Designing a minibinder against a GIY-YIG nuclease family protein

The target is a GIY-YIG nuclease family protein from Fusobacteriaceae, and its sequence, which may be one domain of the protein, is: MESNLWYVYMLRCEDNSIYTGIAKNYEKRFKEHLDGVGAKYTKSRKPVKIEKIFQCFTRSEASKLEYKIKKLTKIKKEKLIFE
The binder is a small designed protein of 94 residues, and its starting sequence is: QTATKTLTFKTAEEAMFIMIDVAFAVDEDPTDDDRDDLYAAKPKALEAGERGKTGTASYRAPSGDSVTFEIKGNRLTVTARGASAADVERLLNQ

Predicted starting complex, target first:
Amino acid sequence: MESNLWYVYMLRCEDNSIYTGIAKNYEKRFKEHLDGVGAKYTKSRKPVKIEKIFQCFTRSEASKLEYKIKKLTKIKKEKLIFE
Amino acid sequence: QTATKTLTFKTAEEAMFIMIDVAFAVDEDPTDDDRDDLYAAKPKALEAGERGKTGTASYRAPSGDSVTFEIKGNRLTVTARGASAADVERLLNQ
């Protein structure tokens, strides 16, 4: 049985870029990205590790946070990872 | 089914969050790529509305249900079509 919680995750990719996504099971989702079946972005830019996760109570909350993080500059994303 | 509602919003972020909530009432499980497309379309509609033009964005779920957003000034008009229209209307009347 999967958790009722949702997570926003930030992945480091091999080209040093950051990919943001949401999932109920972020470790399973990370493996899907590694296997090239996650998203177009991570298919061409293989993920290296999970840099950060945020716990959310609903998918709506997670999606709103996902949107906010995706629109951040690279520098602001890096600051969020080290906080 | 069809539901239409016009709302006012104070900030672009408020409008974006309304549009996000509505889209996910229409489609419970969008893919990463679908979410990226949606997130790209909404800012363009807001920019057009801020310029006094009518900005538009839309989303269609695999079920065939859909929603259209129209933005002019600080007004957002949501039109939802399909079985999820009642859920969208309930969401917007909160």
All structures and outcomes described here are computed, not measured, so the effects are likely but unverified.

The first variant carried one swap, D to S at position 65, in the binder's third strand. It was predicted to be tolerated, ranking about level with the starting design, which stayed the best design so far. Neither the D nor the S had a steady contact with the target. Trading a charged side chain for a small polar one probably mattered little because the position sits away from the interface.

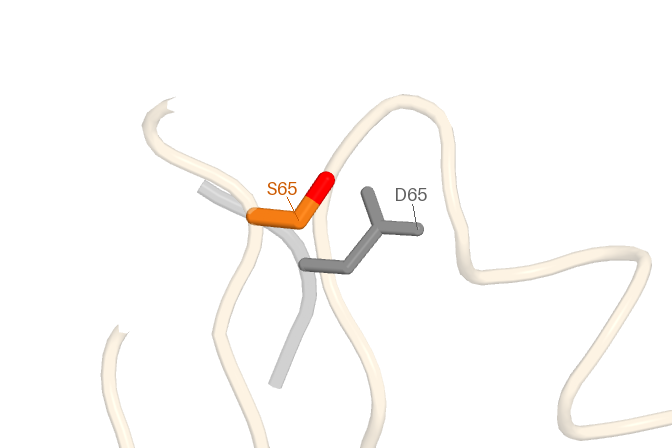
Close-up of D to S at position 65, with the old side chain in gray and the new one in orange; target residues are blue in these views, but none is close enough to be drawn here. Each close-up shows one of several predicted models, with close polar atoms joined by dashes; a bond that most other predictions lack is treated as absent in the text.

The next variant combined three swaps on the binder's first two helices: D to V at position 21, D to A at position 33 and Y to L at position 39. Together they were predicted to be severely damaging, and the starting design was kept. Before the change, D21 hydrogen-bonded to the target's S60 and formed a salt bridge with its K64. D33 packed against the target's K40 and hydrogen-bonded to its backbone. Y39 lay against the target's E66, Y67 and K70, with hydrogen bonds to E66 and to the backbone of S63. The model could not place the variant reliably on the target, so there are no new contacts to compare. A likely reason is that all three swaps removed polar groups that had partners on the target, but the trial cannot say which loss mattered most.

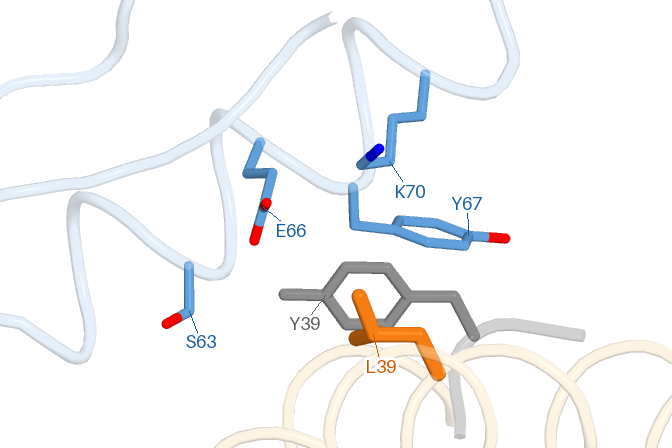
Close-up of Y to L at position 39, with the variant laid onto the earlier design's pose and the target's S63, E66, Y67 and K70 drawn.

Position 36, on the second helix, then changed from D to W. This variant ranked lower than the starting design, which remained the one to beat. D36 had formed a salt bridge with the target's K70. W36 still packed against K70, but a neutral ring cannot replace an acid's charge pairing with a lysine, which probably explains the expected weaker binding.

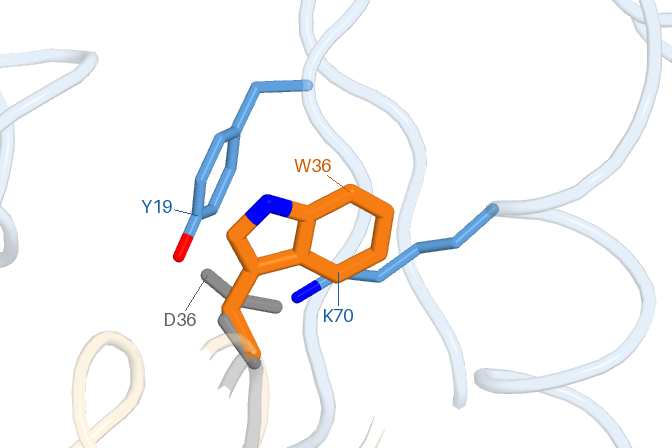
Close-up of D to W at position 36, with the target's Y19 and K70 drawn.

On the first helix, I was swapped for A at position 20. The variant was computed to be strongly unfavorable and was not carried forward. I20 had packed against the ring of the target's Y67. With A there, the model no longer gave a trustworthy placement of the binder. The smaller side chain offers much less greasy surface to an aromatic neighbor, and that may be what was missed.

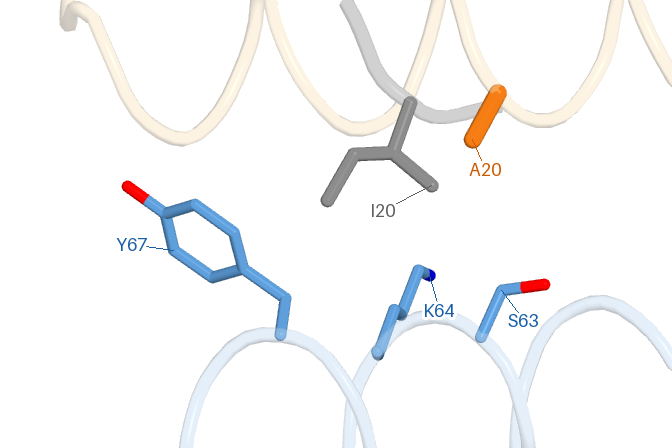
Close-up of I to A at position 20, with the target's S63, K64 and Y67 drawn.

The swap of R to F at position 35, on the second helix, came next. It ranked far lower, and the starting design stayed in place. R35 had done two jobs: it packed against the target's I22 and E66, and it formed a salt bridge with E66. The F variant had no dependable predicted pose. F can offer hydrophobic surface to I22, but it has no positive charge for E66, so the lost charge pairing is a plausible cause.

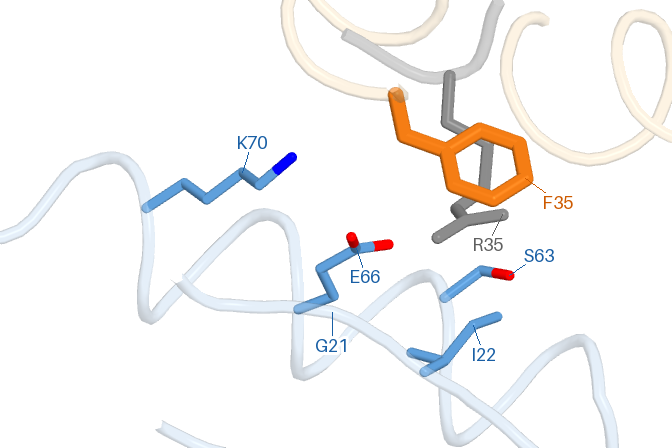
Close-up of R to F at position 35, with the target's G21, I22, S63, E66 and K70 drawn.

Position 17, also on the first helix, went from F to V. This variant was expected to be a weaker binder, and it was set aside. F17 had packed against the target's K64 and K68, whereas V17 reached only K64. Nearby, the binder's I20 also lost its packing on the target's Y67. V is smaller than F and has no ring, so it probably covered too little of this surface.

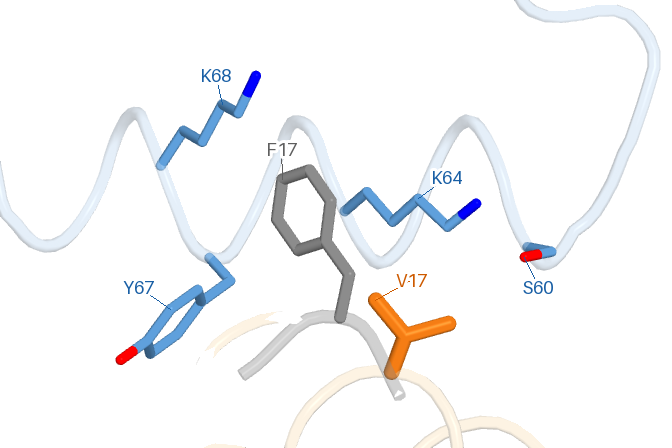
Close-up of F to V at position 17, with the target's S60, K64, Y67 and K68 drawn.

Position 43, near the end of the second helix, was then changed from P to M. The variant ranked higher and became the best design so far, so M43 was carried into what followed. The side chain itself explains little, since both P and M made only marginal contact with the target's Y67. Contacts elsewhere were rearranged: I20 now packed on the target's S63 and K64 instead of Y67, D36 gained a hydrogen bond to Y19, D32 lost its own bond to Y19, and F24 no longer packed on S63. With gains and losses mixed, the contacts do not clearly account for the predicted improvement.

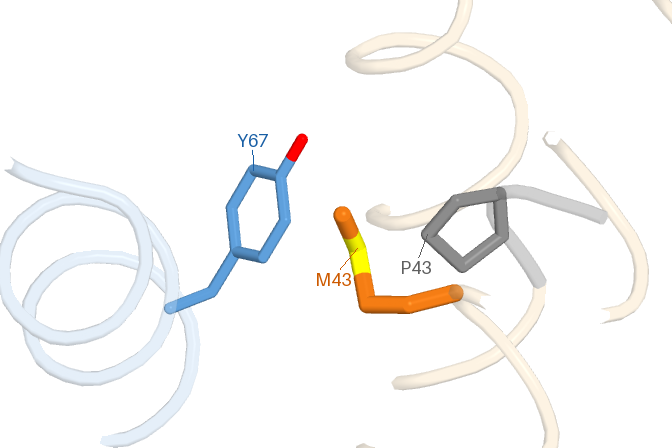
Close-up of P to M at position 43, with the target's Y67 drawn.

With M43 in place, position 17 was tried again, this time from F to Y. The swap was predicted to be tolerated, with no real change in rank, and the design with F17 was retained. Both side chains packed on the target's K64 and Y67. Elsewhere, the binder's E13 lost its salt bridge with the target's K68. Y keeps the aromatic ring of F and adds a hydroxyl, which fits a result close to neutral.

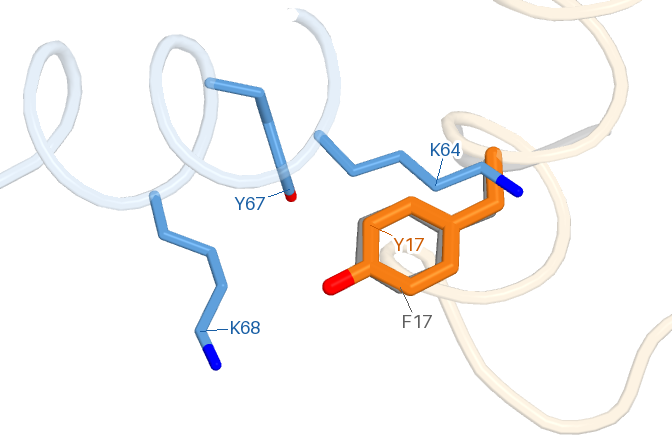
Close-up of F to Y at position 17, with the target's K64, Y67 and K68 drawn.

Another group of three swaps followed: D to S at position 21, D to E at position 27 and P to E at position 30. The combination ranked far lower, and the design with M43 alone was kept. D21 had been paired with the target's S60 and K64, P30 had packed on R59, and D27 had made only slight contact with R59. No reliable pose was predicted for the variant. S at position 21 has no charge to pair with K64, which may have contributed, though the three effects cannot be separated.

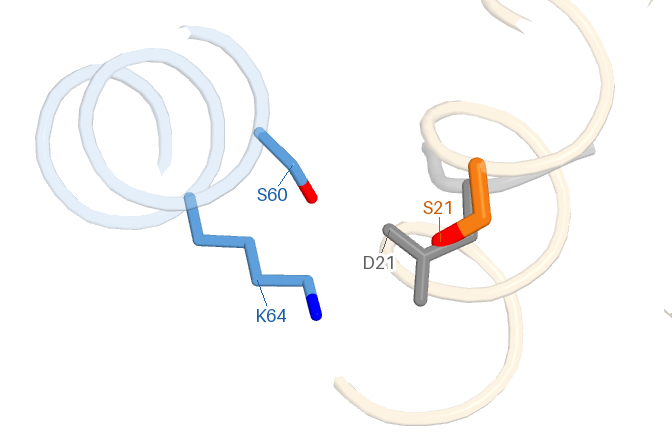
Close-up of D to S at position 21, with the target's S60 and K64 drawn.

Position 35 returned with a different swap, R to D. This was computed to be highly unfavorable, and R35 stayed. R35 had packed on the target's I22 and paired with E66, despite having the like-charged R59 nearby. D35 instead placed a negative charge close to E66, and the whole binder shifted. Salt bridging from E13 to K68, the backbone hydrogen bond from E28 to R59 and the packing of D33 on A39 were all lost. Repulsion between two acids is a probable cause.

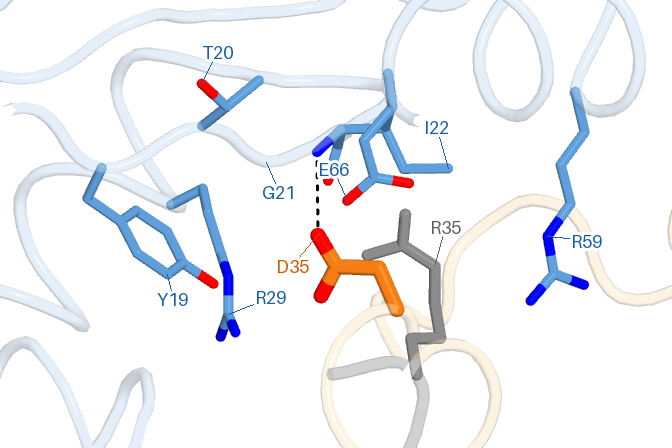
Close-up of R to D at position 35, with the target's Y19, T20, G21, I22, R29, R59 and E66 drawn.

At position 13, on the first helix, E was swapped for D. The variant was predicted to be advantageous and became the best design so far, now carrying D13 and M43. E13 had formed a salt bridge with the target's K68. D13 paired with K71 instead, and it also hydrogen-bonded to Y67 and packed against it, while F24 regained its packing on S63. The shorter acid kept a lysine partner and gained a tyrosine one, which may explain the better rank.

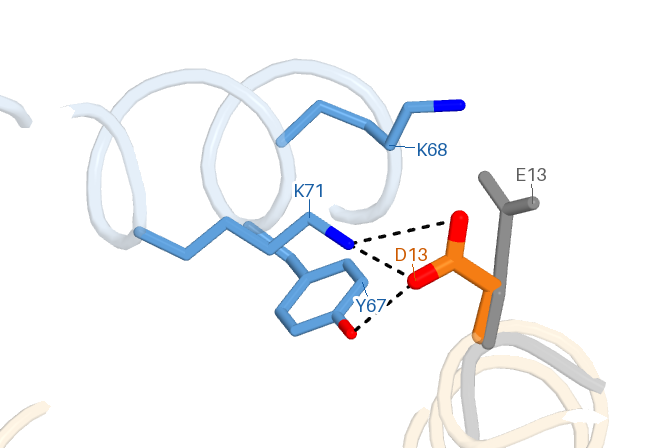
Close-up of E to D at position 13, with the target's Y67, K68 and K71 drawn.

Three swaps were then combined: F to Y at position 17, L to F at position 38 and S to N at the binder's own position 63. This variant ranked lower, and the design with D13 and M43 was retained. Y17 packed on the target's K64 and Y67, as F17 had, and also on K68. Positions 38 and 63 of the binder had no steady target contact before or after. Some contacts appeared, including a salt bridge from D29 to R59, while D13 lost its packing on Y67 and D36 lost its contacts with Y19. The contacts point both ways, and the trial does not show which swap was responsible.

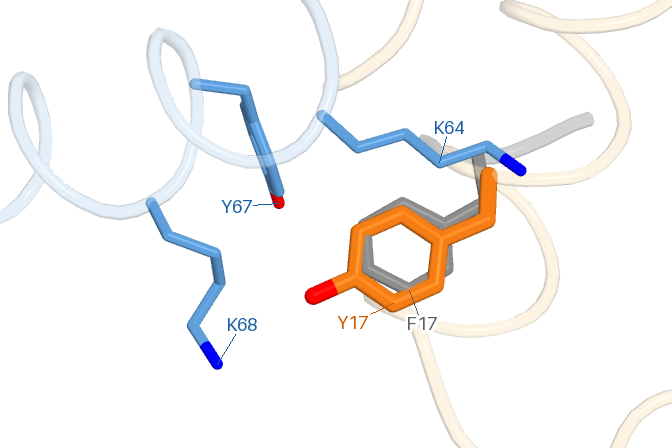
Close-up of F to Y at position 17, from the variant that also changed positions 38 and 63, with the target's K64, Y67 and K68 drawn.

Position 20 was revisited with a swap of I to Q. It was predicted to be severely damaging, so I20 remained. In the current design I20 packed on the target's S63, K64 and Y67. Q20 kept only S63, packing on it and hydrogen-bonding to its backbone, while D21 lost its salt bridge with K64 and F24 its packing on S63. Q is similar in size to I but polar, so the loss of hydrophobic contact with Y67 probably outweighed the new hydrogen bond.

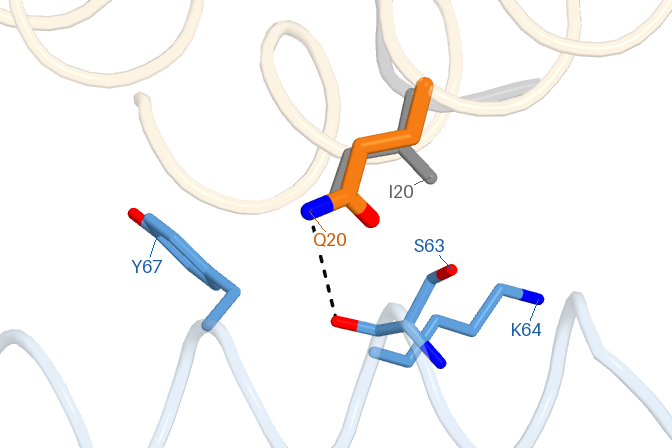
Close-up of I to Q at position 20, with the target's S63, K64 and Y67 drawn.

The next variant joined F to Y at position 17 with P to L at position 30 and A to L at position 48. It was expected to be a stronger binder and became the best design so far, with all three swaps carried forward. Y17 packed on the target's K64 and Y67, just as F17 had, and neither position 30 nor position 48 had a steady target contact before or after. The one gain was a hydrogen bond from Y39 to the backbone of K71. These contacts do not show which swap helped, and the credit belongs to the group.

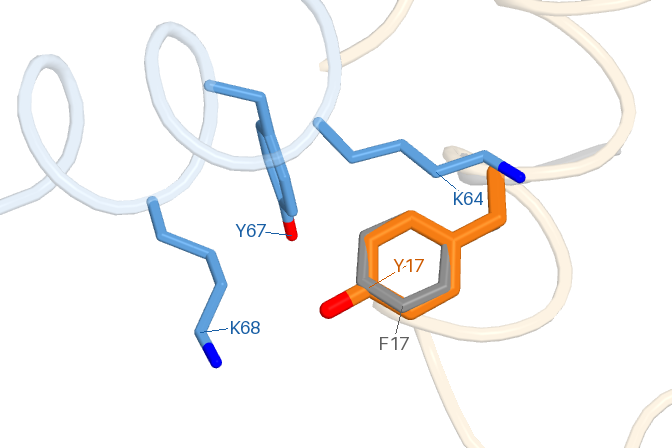
Close-up of F to Y at position 17, from the variant that also changed positions 30 and 48, with the target's K64, Y67 and K68 drawn.

In a loop at position 62, P was replaced by D. The swap was predicted to be tolerated, leaving the rank essentially unchanged, and P62 was kept. Neither residue had a steady contact with the target, so the added charge probably had no close partner to help or disturb.

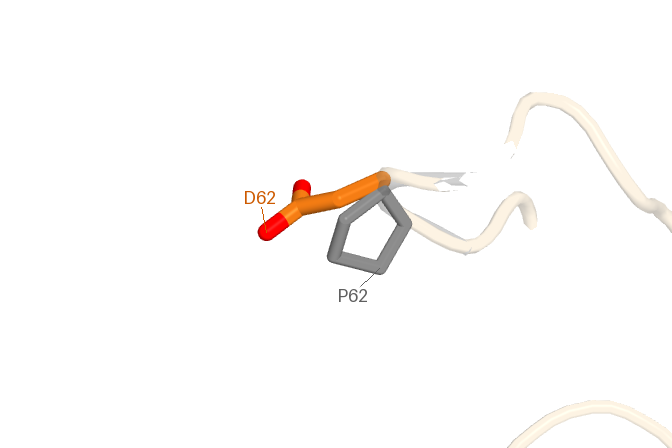
Close-up of P to D at position 62, where no target residue is close enough to be drawn.

A further trio brought E to D at position 28, K to S at position 42 and R to K at position 75. It was computed to be unfavorable, and the design with P62 stayed in front. The backbone of position 28 kept its hydrogen bond to the target's R59, and D28 added a salt bridge to the same residue. Positions 42 and 75 had no steady target contact in either version. Elsewhere, I20 lost its packing on S63 and K64, and D13 its packing on Y67. Those losses may have outweighed the extra charge pair, but no single swap can be blamed.

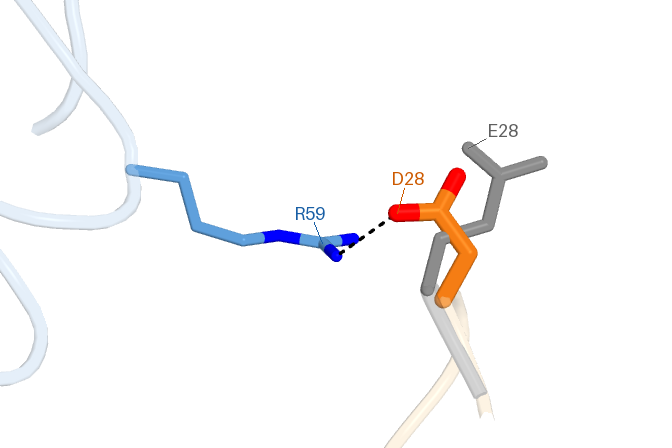
Close-up of E to D at position 28, with the target's R59 drawn.

The overall best design therefore carries D13, Y17, L30, M43 and L48, and it is predicted to rank far above the starting design. Its sequence is: QTATKTLTFKTADEAMYIMIDVAFAVDEDLTDDDRDDLYAAKMKALELGERGKTGTASYRAPSGDSVTFEIKGNRLTVTARGASAADVERLLNQ

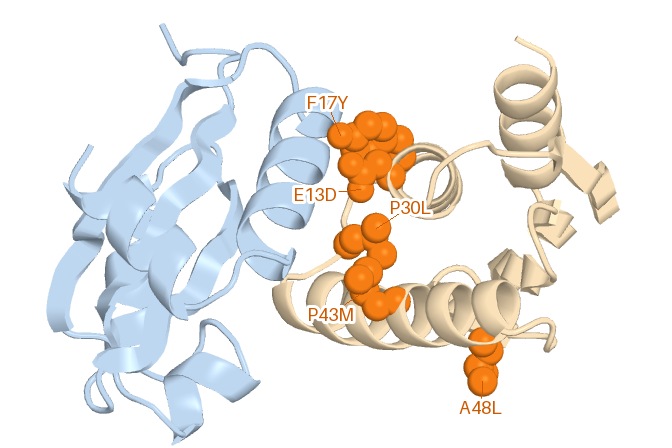
The whole final complex, with the target in pale blue, the binder in pale orange, and the side chains that differ from the starting design shown as orange spheres.

What does this target want from a binder? Its surface here is rich in lysine and arginine, broken by Y19, I22, E66 and Y67, and the predictions favor a binder that answers each feature in kind. Position 20 carries much of the interface and favors a sizeable hydrophobic side chain against S63, K64 and Y67; both the small A and the polar Q were predicted to be very costly. Position 17 favors an aromatic ring. F and Y were about equal when compared directly, while V ranked lower.

Acids suit the basic patches. At position 13, D was favored over E, pairing with K71 and touching Y67. At position 36, D was favored over W, and it pairs with K70. D21, D33 and Y39 also make well-placed contacts, with S60 and K64, with K40, and with Y67, K70 and K71 respectively. Keeping them looks prudent, although they were changed only in groups. An extra charge pair is no guarantee, as the trio containing D28 showed.

Position 35 is the exception among these acids. It favors R, which can pair with E66 beside I22; neutral F and acidic D both ranked far lower, so a negative charge facing E66 is best avoided. M at position 43 was favored over P for reasons the contacts leave unclear, and L30 and L48 have support only as part of a group. Positions 62 and 65, away from the target, each tolerated the single swap tried there, so they appear to be freer places for change.